A binder for this TlpA family protein disulfide reductase faces a chemically mixed site. The surface is built mostly from loops, where tryptophans and aliphatic side chains lie among arginines, glutamates and backbone polar groups, so a small helical scaffold has to meet greasy and charged surfaces side by side.

Target sequence: MNASRRIVLSLAAAGLAGRASAADLVPKINATLLDGTPYGTDTAKGKVLLVNFWATWCGPCREEMPAIEAYYQAHQAKGLEVLALSVDELADEPKVREAAQPFSFRVAMLKKAQLVGFTRVWRMPVSAVIDRQGRIVKQDWFAQPMLDAATLDPVILPLLQAS

Starting minibinder, 73 residues: QNLDDLSDFEWILEALELVVEEYKKNKNFDAFKSNFRLLYLKAKELPEEEFKEVKKVHDKLYKEVLEENLKEQ

Predicted complex (target, then binder):
Amino acid sequence: MNASRRIVLSLAAAGLAGRASAADLVPKINATLLDGTPYGTDTAKGKVLLVNFWATWCGPCREEMPAIEAYYQAHQAKGLEVLALSVDELADEPKVREAAQPFSFRVAMLKKAQLVGFTRVWRMPVSAVIDRQGRIVKQDWFAQPMLDAATLDPVILPLLQAS
Amino acid sequence: QNLDDLSDFEWILEALELVVEEYKKNKNFDAFKSNFRLLYLKAKELPEEEFKEVKKVHDKLYKEVLEENLKEQ
């Protein structure tokens, strides 16, 4: 029957191509932080990792960063980590350092990072969330009106509470 | 939504249109400017012929949105 055949074909195609690709592709980040130390998804295993893409010249990005800092401070002891990846050109790293000075979360230049398994960034601010097992549970996250406790809690708190 | 299936050149052109569509919906010119700058910087990594084509599209759309934004003020 058409419905039966479509269901079988859909499951087989999605199961073979989609599941194999998704199951075999482990998301990875390898970054050099502004202080020169390495950081990435292997370092963050066991923690919930919020990855935020920003730039010094992105007004909406800059607007939400204090709320991200406050959220990081409130939840870091519960296993939240934050990595802010600046899309600024390397020549502007001094501007990134200046903009990042008020914040305690981790910052790296995207040009000094390697990302595998992430969708391409076409808008900012955008974020991804990686659970304690290193799985991407959310990406291309364009939170409206911004990332703050109200938008972060529904996503982050369940992940922090999961062991 | 199928942006990840596209070449870098095709992806940037499609993304420019998506950013314009977002501006038309939310009227957030600061976000538009930031996202057009993001895509311009990515386009500079393309081969020169592709970059020139993206730049033409980028500059045309930027002008149209800028003019639309000035009318909204």
């Amino acid at each position: 029957m058409n419905a039966s055949r479509r269901i079988v074909l859909s499951l087989a195609a999605a199961g073979l191509a989609g599941r194999a690709s998704a199951a075999d592709l482990v998301p990875k980040i390898n970054a050099t932080l502004l202080d020169g130390t390495p950081y990435g998804t292997d370092t963050a295993k066991g923690k919930v990792l919020l990855v935020n893409f920003w730039a010094t010249w992105c007004g909406p990005c800059r607007e939400e960063m204090p709320a991200i800092e406050a959220y990081y401070q409130a939840h870091q002891a519960k296993g939240l980590e934050v990595l802010a990846l600046s899309v600024d050109e390397l020549a502007d790293e001094p501007k990134v350092r200046e903009a990042a000075q008020p914040f305690s979360f981790r910052v790296a230049m995207l040009k000094k990072a390697q990302l595998v398994g992430f969708t391409r960034v076409w808008r900012m601010p955008v974020s991804a969330v990686i659970d304690r097992q290193g799985r991407i549970v959310k990406q291309d996250w364009f939170a409206q009106p911004m990332l703050d406790a109200a938008t972060l809690d529904p996503v982050i708190l369940p992940l922090l509470q999961a062991s | 939504q199928n942006l990840d299936d596209l070449s870098d050149f095709e992806w940037i052109l499609e993304a420019l249109e998506l950013v314009v569509e977002e501006y038309k919906k939310n009227k957030n010119f600061d976000a538009f400017k930031s996202n057009f700058r993001l895509l311009y910087l990515k386009a500079k990594e393309l081969p020169e012929e592709e970059f020139k084509e993206v730049k033409k599209v980028h500059d045309k759309l930027y002008k149209e949105v800028l003019e639309e934004n000035l009318k909204e003020q």

All structures and binding outcomes here are computational predictions, and none comes from an experiment. Each round makes a substitution in the template, meaning the best design so far, and is judged against it.

The first round is p.Leu18Phe, in the binder's first helix, where the leucine rests against target Trp122. The substitution is predicted to be deleterious. Phenylalanine still touches the same tryptophan, so the contacts do not explain the loss, and the template keeps Leu18.

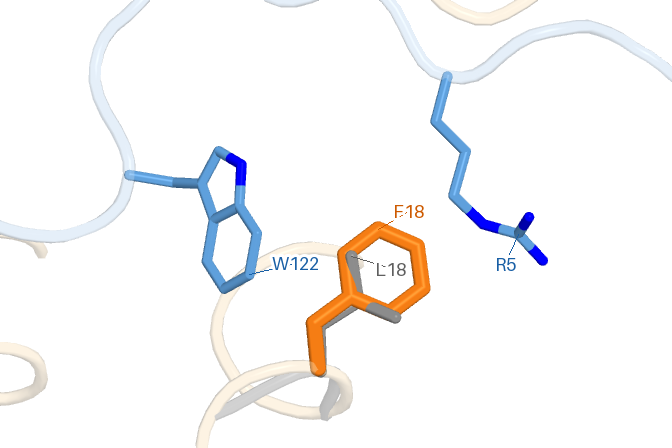
The p.Leu18Phe site with target Arg5 and Trp122, the old binder overlaid on the new pose, with the old side chain gray, the new one orange and target residues blue. These views use one predicted model apiece and draw its polar contacts as dashes; the text counts only contacts that most of the models share.

One helical turn along, p.Glu22Val replaces a glutamate that lies against target Trp122 and forms a salt bridge with Arg123. Computed binding goes down sharply. Valine only grazes Trp122, the salt bridge is gone, and the binder shifts on the target. The charge pair probably helps hold this end of the helix in register.

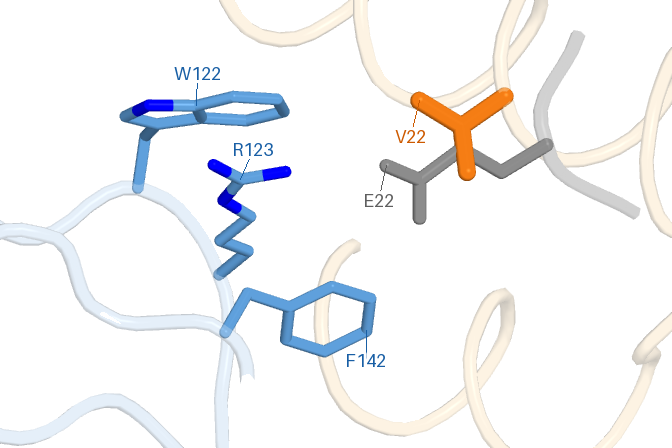
Binder p.Glu22Val beside target Trp122, Arg123 and Phe142.

In the second helix, p.Leu38Gln changes a leucine nestled among target Val87, Val121, Trp122, Arg123 and Met124. The variant is a far poorer predicted binder. Glutamine reaches only target Trp57 and Met124, binder Leu39 loses Trp122, and binder Glu45 comes near the like charge of target Glu89. A polar amide seems ill suited to this largely hydrophobic patch.

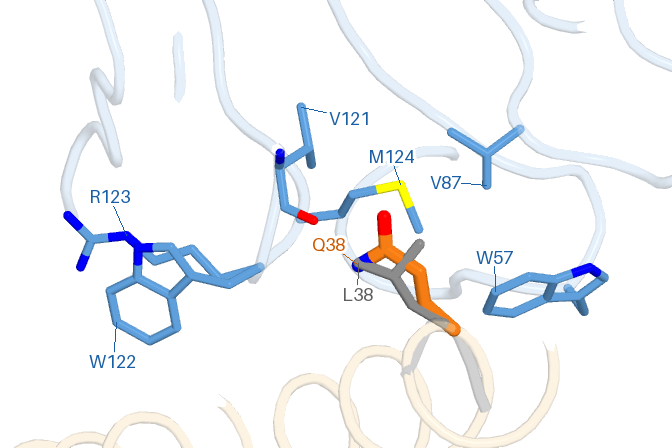
Binder p.Leu38Gln among target Trp57, Val87, Val121, Trp122, Arg123 and Met124.

Next, p.Asp8Glu lengthens an acid near the start of the first helix that pairs with target Arg120. This is predicted to be neutral. Glutamate makes the same salt bridge, presumably because the flexible arginine can accommodate an extra methylene. Asp8 stays in the template.

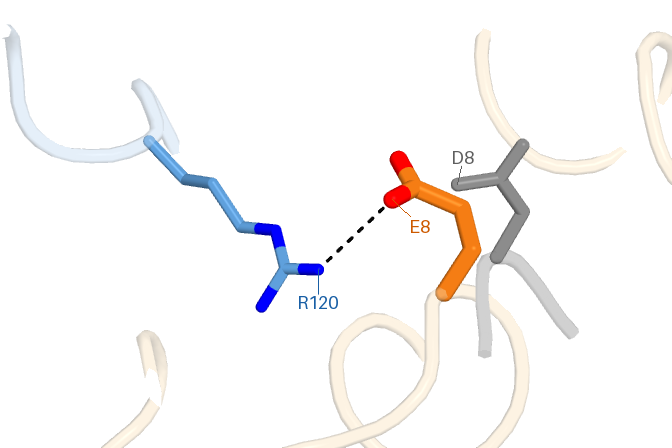
Binder p.Asp8Glu with target Arg120.

With p.Trp11Asp, a small acid replaces a first-helix indole that covers target Arg120, Val121 and Trp122. The result is greatly inferior by the score. Aspartate gains a salt bridge to Arg120, but the pose moves and binder Leu6 loses its backbone hydrogen bond to that arginine. Binder Ser34 and Leu38 also part from target Trp57 and Val87, respectively. An added ion pair apparently cannot make up for the missing aromatic surface.

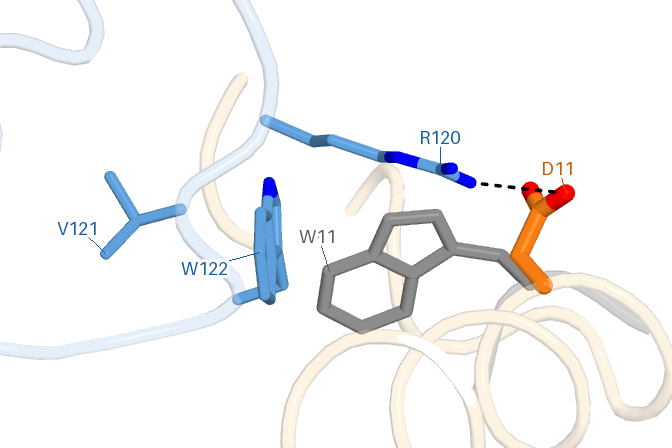
Binder p.Trp11Asp beside target Arg120, Val121 and Trp122.

At the same position, p.Trp11Phe puts a smaller ring in place of the indole lying across target Arg120, Val121 and Trp122. Computed binding goes up, and this variant becomes the template. Phenylalanine keeps Arg120 and Trp122 but releases Val121, whose backbone now takes a hydrogen bond from binder Lys42. The compact ring may preserve the useful packing while leaving room for the lysine.

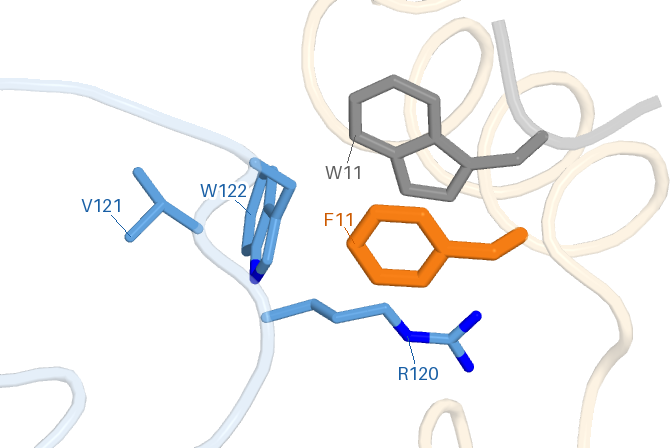
Binder p.Trp11Phe beside target Arg120, Val121 and Trp122.

Then p.Phe11Tyr adds a hydroxyl to that ring, which sits against target Arg120 and Trp122. This gives a poorer predicted binder, so Phe11 remains. Tyrosine retains both contacts and even hydrogen-bonds to the backbone of target Val121 and Trp122. The loss is not evident from these contacts, though the new bonds may fail to repay the cost of stripping water from the hydroxyl.

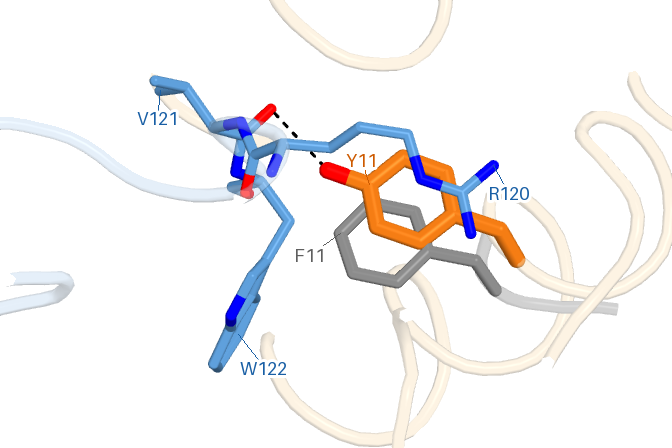
Binder p.Phe11Tyr beside target Arg120, Val121 and Trp122.

Back in the second helix, p.Leu38Val shortens the side chain that spans target Val87 and the stretch from Val121 to Met124. The prediction is strongly deleterious. Valine loses target Val87 and Arg123 while picking up Trp57. Binder Lys42 trades its hydrogen bond to Val121 for simple contact, and binder Leu41 meets target Glu89. Taken with the glutamine result, this suggests that the position needs leucine's reach and shape as well as its hydrophobicity.

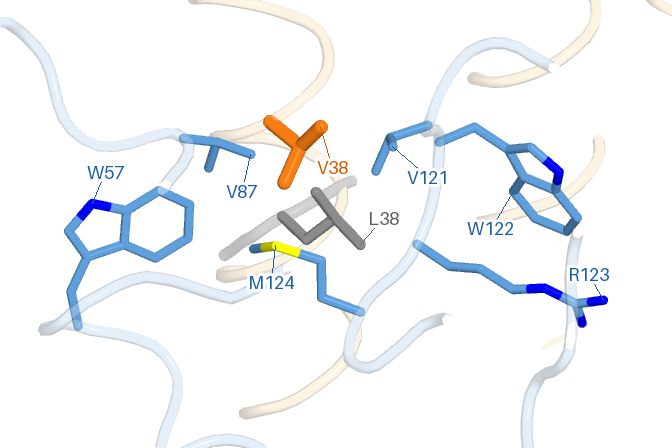
Binder p.Leu38Val among target Trp57, Val87, Val121, Trp122, Arg123 and Met124.

The substitution p.Leu18Thr puts a small polar residue where leucine leans on target Trp122. By the score, it is inferior to the template. Threonine touches Trp122 and target Leu9 in a shifted pose, with binder Leu41 reaching target Glu89 and binder Asp4 leaving target Thr119. Since both a larger and a smaller residue lose ground, leucine may simply fit best, and it is also the best helix former of the three.

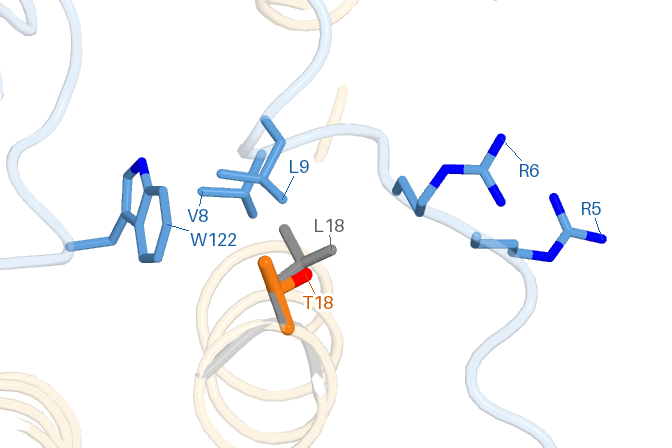
Binder p.Leu18Thr with target Arg5, Arg6, Val8, Leu9 and Trp122, the old binder overlaid on the new pose.

Next door, p.Val19Tyr enlarges another side chain in contact with target Trp122. Computed binding falls steeply. Tyrosine hydrogen-bonds to the Trp122 backbone and lies along Arg123, but the binder is displaced, and its Ala15 and Leu18 both lose the tryptophan. Binder Asp4 leaves target Thr119, while binder Leu3 finds target Leu11. The bulky ring probably disrupts the cradle that the first helix makes for Trp122.

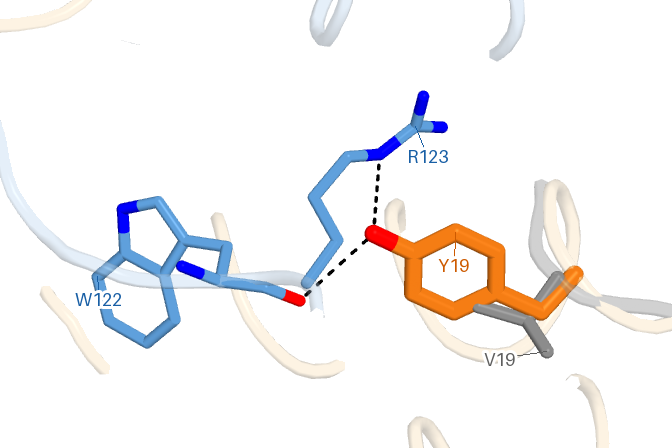
Binder p.Val19Tyr with target Trp122 and Arg123, the old binder overlaid on the new pose.

In p.Glu22Ile, a hydrophobic residue replaces the glutamate that touches target Trp122 and pairs with Arg123. The change is predicted to be deleterious. Isoleucine contacts target Trp122 and Phe142 but cannot form the salt bridge. As with valine, nonpolar surface appears to be an inadequate exchange for the negative charge.

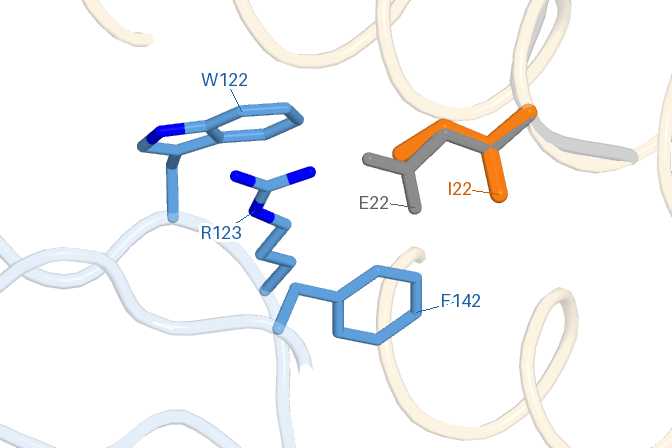
Binder p.Glu22Ile with target Trp122, Arg123 and Phe142, the old binder overlaid on the new pose.

The round with p.Glu22Asp removes one methylene from the same glutamate, the partner of target Trp122 and Arg123. The variant is a better predicted binder and takes over as template, carrying Phe11 with it. Aspartate keeps the salt bridge and the tryptophan contact and adds target Phe142. Binder Asp4 gains a salt bridge to target Arg120 and a hydrogen bond to its backbone, and binder Asp30 meets target Pro60. In exchange, binder Ser34 loses target Trp57, and binder Leu38 loses target Val87 and Val121. The shorter acid plausibly seats the binder more favorably while preserving the charge pair.

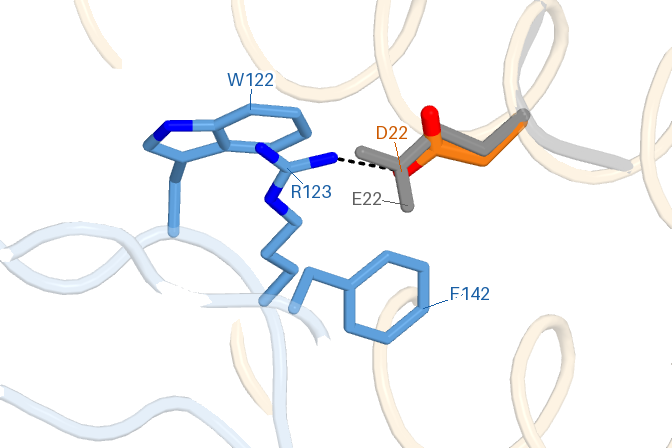
Binder p.Glu22Asp with target Trp122, Arg123 and Phe142, the old binder overlaid on the new pose.

On the second helix, p.Arg37Leu removes the charge from a side chain that lies against target Trp57. Computed binding is essentially unchanged, and the template stands. Leucine touches the same tryptophan, which suggests that this contact does not depend on the guanidinium group.

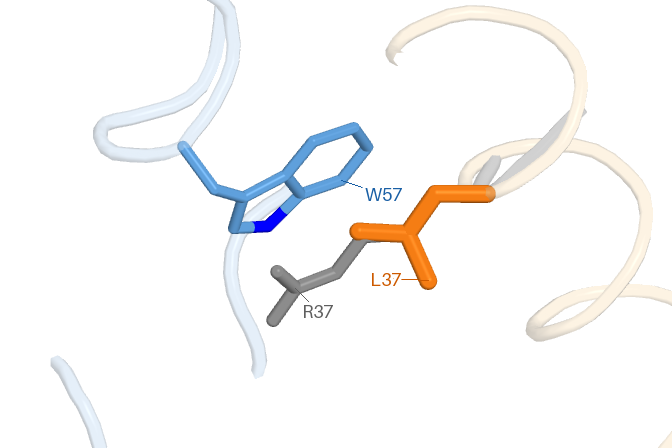
Binder p.Arg37Leu with target Trp57.

With p.Arg37Lys, the arginine on target Trp57 gives way to another cation. The substitution is predicted to be neutral, so Arg37 is retained. Lysine also maintains the contact, and an aliphatic stretch, which all three residues offer, may be enough here.

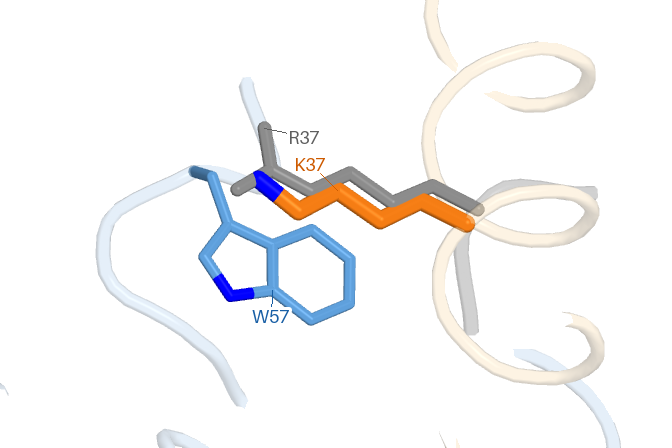
Binder p.Arg37Lys with target Trp57.

In the middle of the first helix, p.Ala15Tyr introduces a large ring where a methyl group meets target Trp122. The variant is far inferior by the score. Tyrosine touches Trp122 and Arg123 and hydrogen-bonds to the latter, but the pose changes. Binder Leu3 and Asp4 lose their hydrogen bonds with target Arg120, and Asp4 comes off Thr119. Alanine's small size probably allows a close approach that also keeps the binder's N-terminal loop engaged.

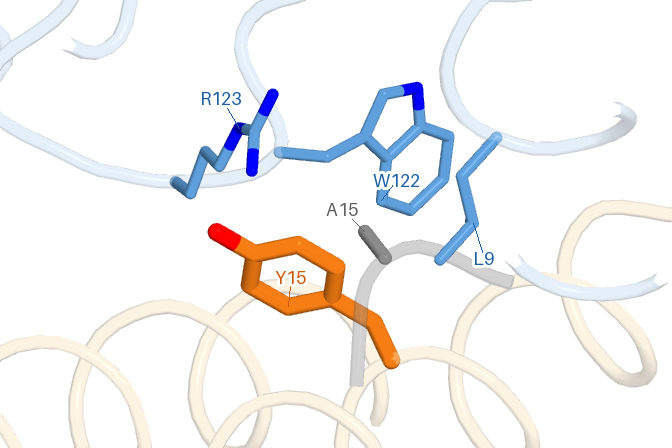
Binder p.Ala15Tyr with target Leu9, Trp122 and Arg123.

The substitution p.Asn35Ser trims a second-helix residue that contacts target Arg123 and Met124 and hydrogen-bonds to the Met124 backbone. It is predicted to be beneficial and is carried forward. Serine preserves that hydrogen bond and the Arg123 contact. Binder Asn28 gains a hydrogen bond to target Gln144, binder Ala31 reaches target Phe142, and binder Leu38 recovers target Val87. The salt bridge from binder Asp4 and the hydrogen bond from binder Lys42 are lost. Making the same backbone bond with a shorter side chain may let the second helix settle closer.

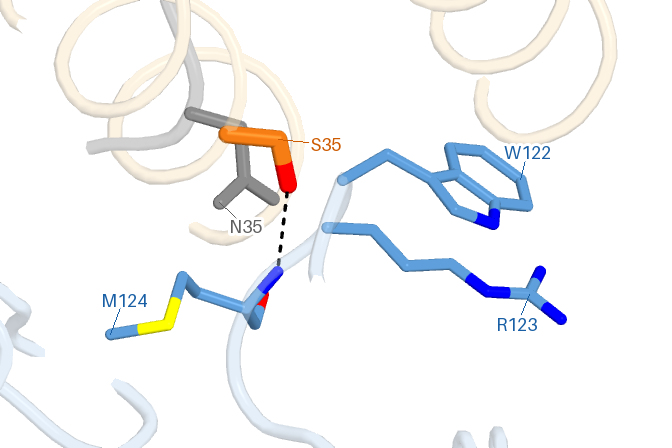
Binder p.Asn35Ser beside target Trp122, Arg123 and Met124.

The best design of the series is p.Trp11Phe/p.Glu22Asp/p.Asn35Ser, a far better predicted binder than the start, with a confidently modelled interface.

Its sequence: QNLDDLSDFEFILEALELVVEDYKKNKNFDAFKSSFRLLYLKAKELPEEEFKEVKKVHDKLYKEVLEENLKEQ

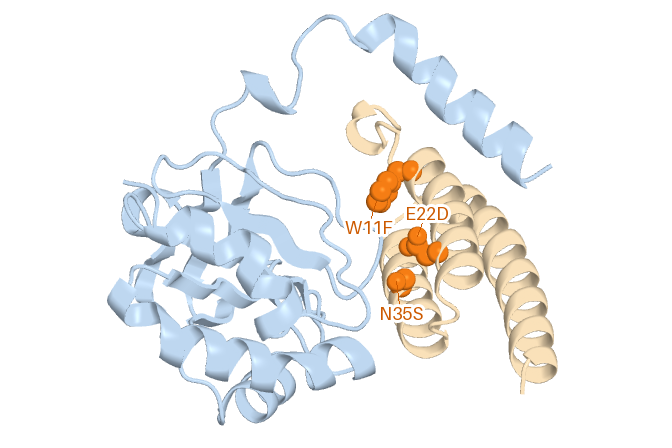
The whole final complex, with the target pale blue, the binder pale orange and the side chains that differ from the start as orange spheres.

The predictions favor a binder that fits closely around the target loop from Arg120 to Met124, with Trp122 at the center. On the binder's first helix, that means a compact, nonpolar aromatic at position 11, a small residue at 15, and aliphatic side chains such as Leu18 and Val19. On the second helix, it means leucine at 38 for the hydrophobic patch that includes target Val87, and a small hydrogen-bonding residue at 35 for the Met124 backbone.

Acids should face the target's arginines. Aspartate and glutamate serve about equally at binder position 8, opposite Arg120, while aspartate is preferred at 22, opposite Arg123. Binder position 37, against target Trp57, accepts arginine, lysine or leucine.

The predictions disfavor large rings at binder positions 15, 18 and 19, threonine at 18, an acid or a phenol at 11, loss of the charge at 22, and a polar or shorter residue at 38. A new hydrogen bond or salt bridge is no guarantee of better computed binding. Each substitution retained here keeps the chemical character of its position in a smaller side chain.